# Editing a nanobody against a gammaproteobacterial BLUF domain protein

An aspartate stands out at this site on a BLUF domain-containing protein from Gammaproteobacteria, placing a negative charge on a strand right beside a hydrophobic patch. A nanobody (VHH) was edited against this surface, with each step built on the current lead and compared with it. All structures and binding outcomes here were computed, and none was measured in an experiment.

Target sequence: MSVGNVRVIYCSTVTSSLKKDNFIELVRASVINNKNLNITGILLFNGRYFFQVLEGDNGVVNKLLDKINGDDRHAEIDILSRRAIDSRLFPKWSMELIDANNDFFKETYGGEFNPYLFTDQQSLECATNAKAWRMRRLQEAS

Starting nanobody: EVQLVESGGGLVQAGGSLRLSCVASGIIVELNFVAWYRQPPGNERDWVATIWSSWLYYADSVKGRFTVSRDNAKNTLYLQMNSLEPEDTATYYCWDVQEIIWGQGTLVTVSS

Co-folded model of the target and the binder:
């Protein structure tokens, strides 16, 4: 049976188990693991909420989600979007970490970024907006 | 083809200061999420400090003595090390966490 690629978008809330040093380890381990599994995407974090996009093989993404559900550094996991895809939105990024407290996100979403309020379509728009913002920042830095 | 190059290491007496640099060369990318690590002789790499966006984090052993800063115009990160102690002797590395790129390291030796 042919297994296609999916894009899953989820949000969650940080717990007191997340500390500064284990956040660095979380990101480092996730980037390495996602690269090895051919998973691509982004992770937005504003200090309270995570918003993550995962793209990859359906079976592989499902197994990764099981591990993510078991991580006590976040809770209240809500799947915002799950779609079969023909192409990736983030083909070059294993997990691009984006600070959602920047001026762009504050202006776009008003005050507090709260992904639990997103519809499926709004979560896709957020992912697209995050990509555009990050790509522009990379161009300005070069 | 991003490459990271550390510099500024050397021999310094206890109580002294050094400033390390981390520069991206080749294809220039914004150094957004970068960590400094150090590897003391005969030991594993230890985390020292991290900069992500406006967030600065330091290992307890270096708080108040080390400062990370960024010069966006030069695409360079700095590690200012003050009040150096012999236990700070190590090879210091910068790491771009998101690109999974290590520098080659710069040796810091603190003599008593």
């Amino acid at each position: 049976m042919s297994v296609g690629n999916v894009r899953v978008i989820y949000c969650s809330t940080v717990t007191s188990s997340l500390k500064k040093d284990n956040f660095i380890e979380l990101v480092r381990a996730s980037v390495i693991n996602n690269k090895n599994l051919n998973i691509t995407g982004i992770l937005l974090f504003n200090g309270r909420y995570f918003f993550q996009v995962l793209e990859g093989d359906n079976g592989v993404v499902n197994k990764l989600l099981d591990k993510i559900n078991g991580d006590d550094r976040h809770a209240e996991i809500d799947i915002l979007s799950r779609r079969a895809i023909d192409s990736r939105l983030f083909p070059k990024w294993s997990m691009e970490l984006i600070d959602a407290n920047n001026d762009f996100f504050k202006e776009t979403y008003g005050g507090e970024f709260n992904p639990y309020l997103f519809t499926d379509q709004q979560s896709l728009e957020c992912a697209t907006n995050a990509k555009a913002w990050r790509m522009r920042r990379l161009q300005e830095a070069s | 083809e991003v490459q990271l190059v550390e510099s500024g290491g050397g021999l310094v007496q206890a109580g002294g200061s050094l400033r390390l640099s981390c520069v991206a060369s080749g294809i220039i990318v914004e150094l957004n999420f970068v960590a400094w690590y150090r590897q003391p002789p005969g030991n594993e790499r230890d985390w020292v400090a991290t900069i992500w966006s406006s967030w600065l984090y330091y290992a307890d052993s270096v708080k108040g003595r080390f400062t990370v800063s960024r010069d966006n115009a030069k695409n360079t990160l700095y590690l200012q090390m003050n009040s150096l102690e012999p236990e700070d002797t190590a090879t210091y590395y910068c790491w771009d966490v998101q690109e999974i790129i290590w520098g080659q390291g710069t040796l810091v030796t603190v003599s008593s």

Residues are numbered sequentially along each chain, not by an antibody scheme. In the starting model, the target's aspartate, D99, accepted a hydrogen bond from binder S53. Binder F33, W47, T50 and W52 covered the patch formed by target F23, I24, V27, F45 and L97, while CDR1 reached the helix carrying target R134 and R137.

## Step 1: S54R, W55R and Y57F

With S54R, W55R and Y57F in CDR2, the predicted outcome was a looser binder than the current lead. Binder S54 had grazed target D99, W55 had rested on target F45 and G47, and Y57 had leaned on target K20. The edited nanobody could not be placed reliably, so its new contacts were unknown, and the edits were dropped.

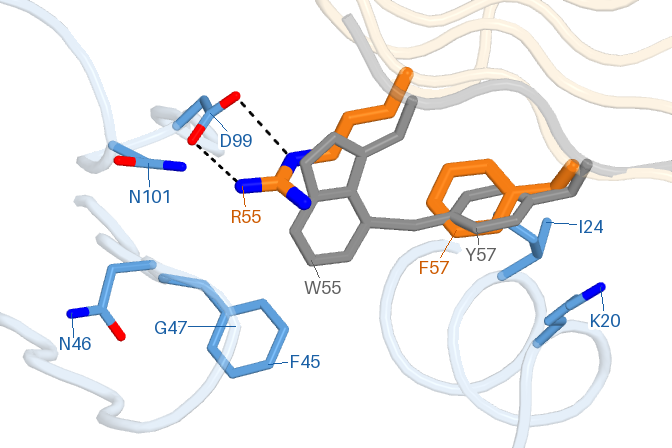
W55R and Y57F near target K20, I24, F45, G47 and D99, with old side chains gray, new ones orange and target residues blue. These views use one predicted model apiece and draw its polar contacts as dashes; the text goes by what most predictions agree on, which may be fewer bonds.

## Step 2: S53D, Y57F and I100T

The model suggested that S53D, Y57F and I100T hindered recognition of the target. No dependable pose emerged. S53D put a negative charge where the serine had hydrogen-bonded to target D99, and I100T shortened a CDR3 side chain that had covered target V31 and I32. Repulsion or lost packing could have contributed, but neither was separated from the edit beside target K20. The lead stayed unchanged.

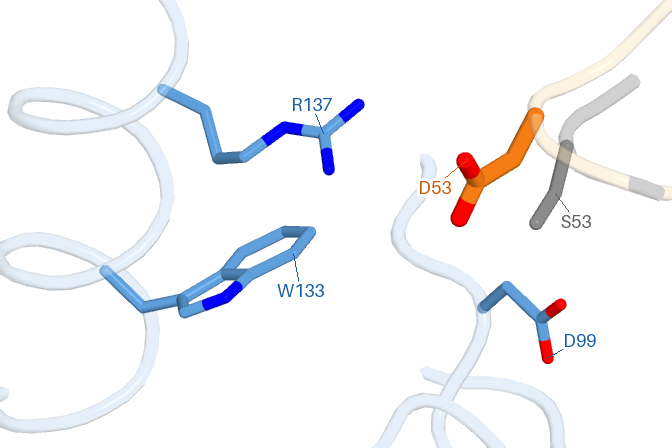
S53D with target D99, W133 and R137.

## Step 3: V97A

V97A alone was expected to weaken the complex. The binder's CDR3 valine had lain against target V27 and R28, and the alanine variant had no well-defined binding mode. In this background, the two methyl groups removed may have helped seat the loop on the helix. Valine was retained.

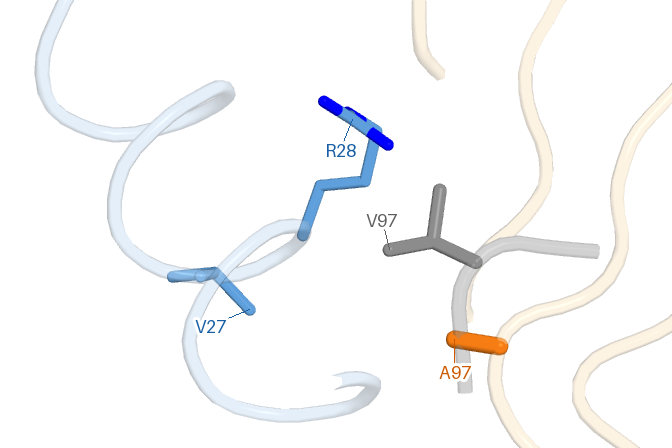
V97A beside target V27 and R28.

## Step 4: W55R

The predicted effect of W55R alone on affinity was detrimental. The binder's tryptophan had offered a broad, flat face to target F45 and G47, and with arginine the placement became uncertain. The starting pose probably relied on that packing, which a flexible, charged side chain would replace poorly. The edit was set aside.

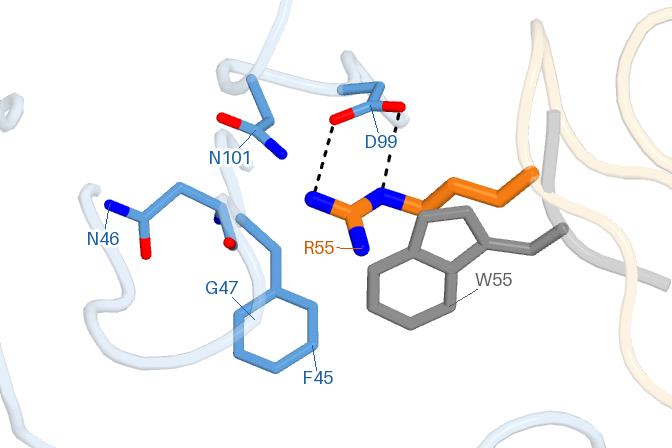
W55R with target F45, N46, G47, D99 and N101.

## Step 5: E30D, S53F and Y57G

E30D, S53F and Y57G together compromised predicted affinity. Binder E30 had formed salt bridges with target R134 and R137 and touched A141. The edits shortened that acid, removed the hydroxyl bonded to target D99, and deleted the ring against target K20. Without a trustworthy pose, the loss could not be divided among them. The starting sequence remained the lead.

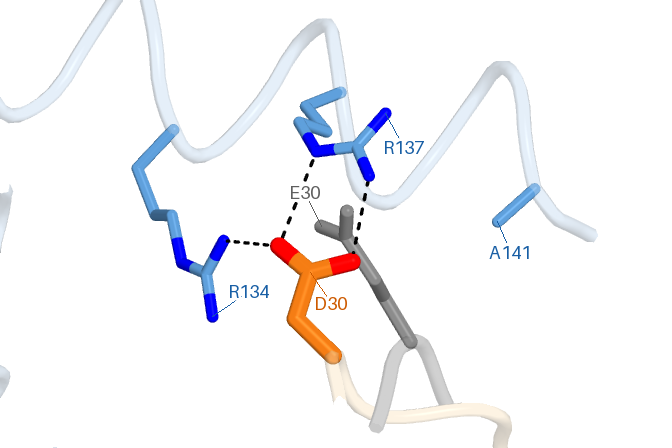
E30D with target R134, R137 and A141.

## Step 6: Y57F, Y58H and V97A

With Y57F, Y58H and V97A, the predicted outcome was a far tighter binder than the current lead. In CDR2, binder Y57 had lain on target K20, whereas the less polar F57 packed against target I24. Binder Y58 had lacked a steady contact, but H58 made a backbone hydrogen bond to target K20, which also gained a salt bridge from the binder's framework D60.

In CDR3, A97 gave up the valine's packing and only brushed target V31, while binder W95 gained contact with that residue. Binder W55 left target F45 and G47. These scattered changes suggested that the nanobody had settled differently on the site. Since V97A alone had been unfavorable, the gain apparently needed one or both CDR2 edits. All three were carried forward.

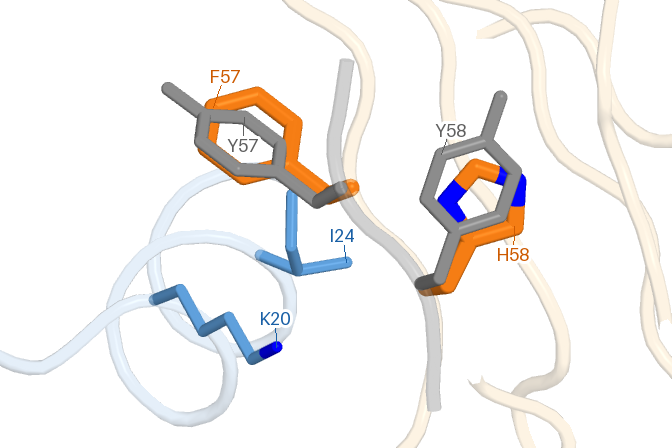
Y57F and Y58H beside target K20 and I24.

## Step 7: N32K and S53R

The model suggested that N32K and S53R severely hindered recognition. Binder N32, in CDR1, had hydrogen-bonded to the backbone of target L97, and binder S53 to target D99. No convincing complex formed with the replacements. Positive charges might seem suited to a strand bearing target E96 and D99, but these long side chains may not have fitted where short polar ones had. Neither was kept.

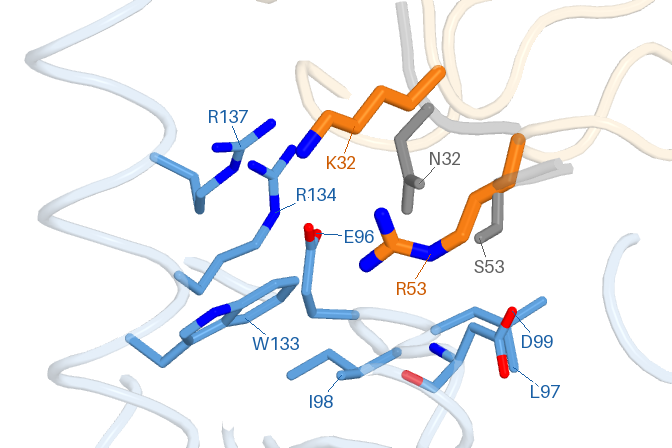
S53R and N32K near target E96, L97, D99, R134 and R137.

## Step 8: T50R

T50R was expected to weaken the complex greatly. Binder T50, in CDR2, had packed against target I24, and the arginine variant could not be positioned with confidence. The likely difficulty was burying a long, charged group in a snug hydrophobic contact. Threonine stayed.

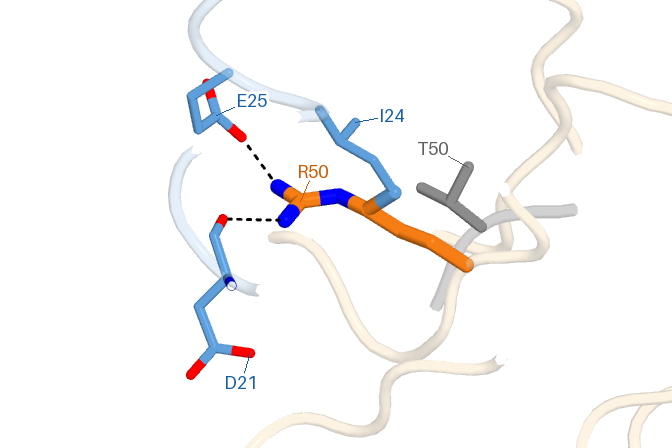
T50R with target D21, I24 and E25.

## Step 9: W55R

On the current lead, the predicted effect of W55R on affinity was beneficial. Binder W55 had by now been hydrogen-bonding to target D99, and arginine turned that contact into a salt bridge, although binder S53 lost its own hydrogen bond to the aspartate.

The same edit had been unfavorable in step 4, when the tryptophan still covered target F45 and G47. With that packing already gone, there was presumably less to lose and a charge pair to gain. R55 joined the lead.

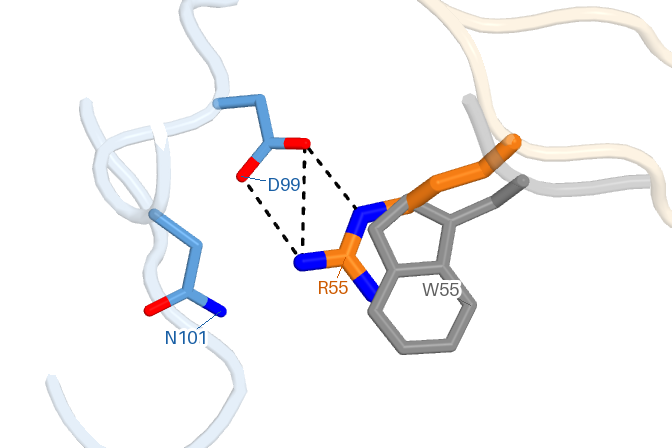
W55R beside target D99 and N101.

## Step 10: V29E, A97Y and I100E

V29E, A97Y and I100E sharply compromised predicted affinity. Binder V29 had touched target L138, and binder I100 had lain across target V31, I32 and K35. Both became acids facing largely nonpolar surfaces, while tyrosine added bulk near target V31. Any of these might explain why no reliable pose was found, and all were discarded.

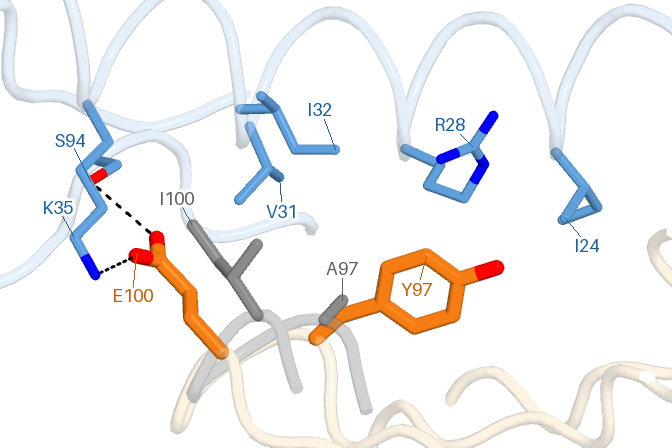
I100E and A97Y near target R28, V31, I32 and K35.

## Step 11: F33W and T50I

With F33W and T50I, the predicted outcome was a much looser binder. The partners stayed the same: binder W33 met target I24, V27 and L97, and binder I50 met target I24. However, binder N32 lost its hydrogen bond to the target L97 backbone. Larger side chains in the core may have displaced CDR1, though the contacts hardly explained so large a drop. The lead kept F33 and T50.

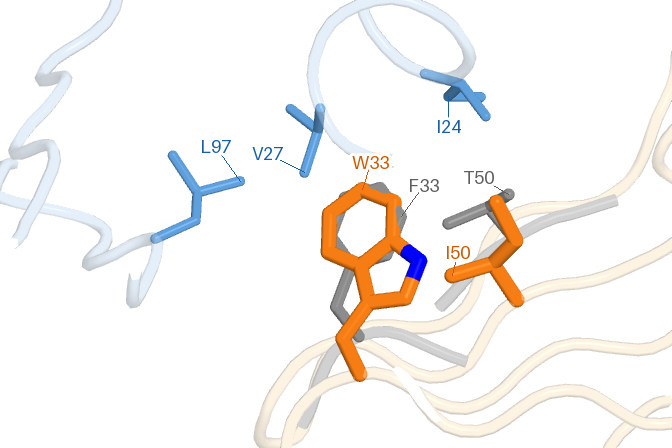
F33W and T50I against target I24, V27 and L97.

## Step 12: S54D, F57Y and H58Y

The model suggested that S54D, F57Y and H58Y strongly hindered recognition. Binder Y57 kept contact with target I24 and leaned on K20 again, while Y58 lost the backbone hydrogen bond to that lysine. Target K20 also lost its salt bridge with binder D60 and its packing with binder W47, and binder W95 left target V31.

This undid much of step 6 and supported the value of F57 and H58 as a pair. Binder position 54 had no steady contact before or after, but a cost from its new charge could not be excluded. The lead was unchanged.

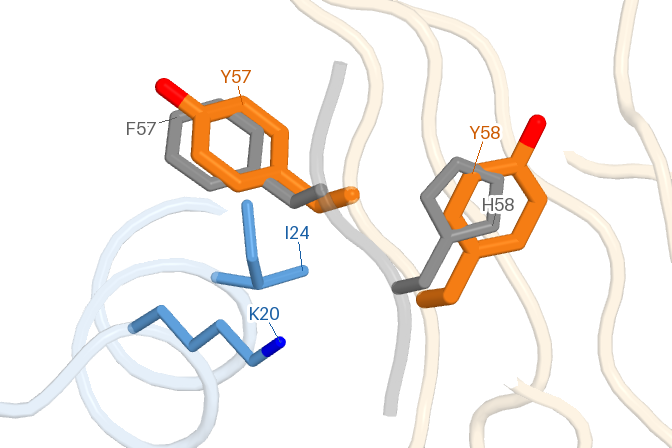
F57Y and H58Y beside target K20 and I24.

## Step 13: I28V and V34M

I28V and V34M, both in CDR1, were expected to strengthen the complex. Binder I28 had made no lasting contact, whereas the smaller V28 nestled against target L138 and A141. Binder L31 gained packing on target R137 and L138, and binder N32 switched its hydrogen bond from the target L97 backbone to R134. In exchange, binder E30 lost its salt bridge to target R134, and binder W47 left target K20.

The loop appeared to fit this helix more closely. Binder position 34 had no steady target contact in either form but might have influenced the loop from within, so neither edit could take sole credit. Both were carried forward.

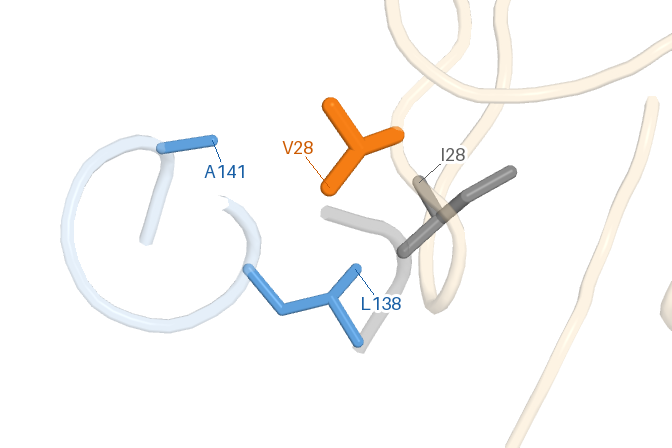
I28V beside target L138 and A141, with the old binder laid onto the new pose.

## Step 14: A97P

The predicted effect of A97P on affinity was highly detrimental. Binder A97 had only skimmed target V27 and V31, yet proline left the nanobody without a credible pose. With so little packing at stake, the cause probably lay in the backbone: proline restricts its angles and lacks an amide hydrogen, which could have distorted CDR3. Alanine stayed.

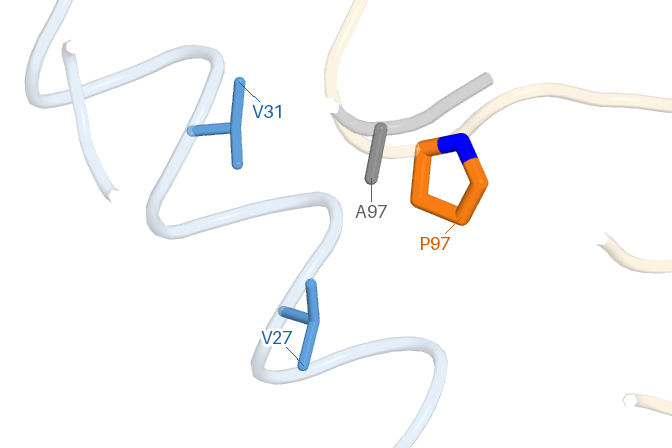
A97P near target V27 and V31.

## Step 15: R55L and Q98K

R55L and Q98K heavily compromised predicted affinity. Binder L55 lost the salt bridge to target D99 and found no other partner. In CDR3, Q98 had packed against target E96 and hydrogen-bonded to target R134. K98 kept the packing and added a salt bridge to E96, but neither it nor binder N32 bonded to R134 any longer. The new charge pair apparently did not repay these losses, and both edits were dropped.

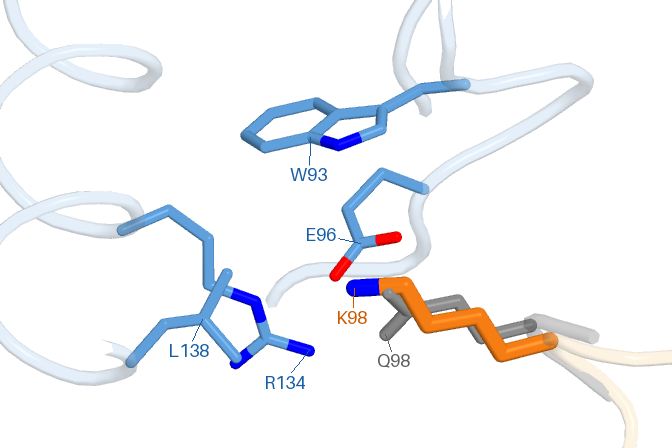
Q98K with target W93, E96, R134 and L138.

## Step 16: E30D and I100F

With E30D and I100F, the predicted outcome was a far looser binder. Binder D30 preserved the salt bridge to target R137. Binder F100 still met target V31 and I32 but no longer K35, and binder W95 lost target V31. An unfavorable approach between binder D60 and target D21 also disappeared, without rescuing the design. The rigid ring may have disturbed CDR3 packing, although the shorter acid could have contributed. Neither edit was kept.

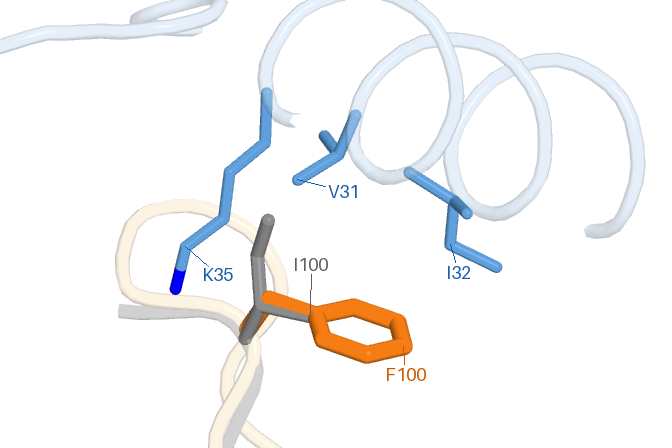
I100F against target V31, I32 and K35.

## The final design

The best design was the lead from step 13, carrying I28V, V34M, W55R, Y57F, Y58H and V97A. It was predicted to bind far better than the start, with a confidently modelled interface.

Final nanobody: EVQLVESGGGLVQAGGSLRLSCVASGIVVELNFMAWYRQPPGNERDWVATIWSSRLFHADSVKGRFTVSRDNAKNTLYLQMNSLEPEDTATYYCWDAQEIIWGQGTLVTVSS

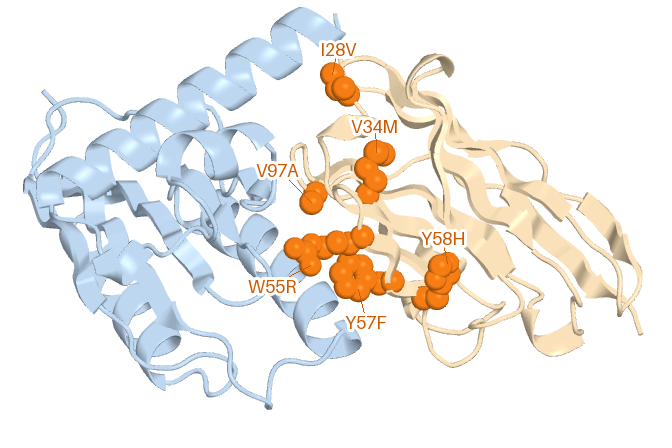
The whole final complex, with the target pale blue, the binder pale orange and side chains that differ from the start as orange spheres.

## What this target wants from a binder

The predictions favored a closely fitted, mostly aromatic core, with binder F33, W47, T50, W52 and F57 covering the patch around target F23, I24 and L97. Beside it, they favored specific polar partners: binder S53 and R55 for target D99, and a backbone hydrogen bond from H58 plus the acid of D60 for target K20. Arginine at binder position 55 helped only after the step 6 edits.

On the helices, the favored design set aliphatic binder V28 and L31 against target L138, acidic E30 against target R137, and the neutral amides N32 and Q98 against target R134. Hydrophobic binder W95 and I100 covered target V31, with a small residue at binder position 97.

The predictions argued most directly against arginine at binder position 50 and proline at 97. Evidence from combined edits also discouraged extra bulk at binder positions 33 and 50, long basic side chains at 32 and 53, replacing I100, and restoring the tyrosines at 57 and 58.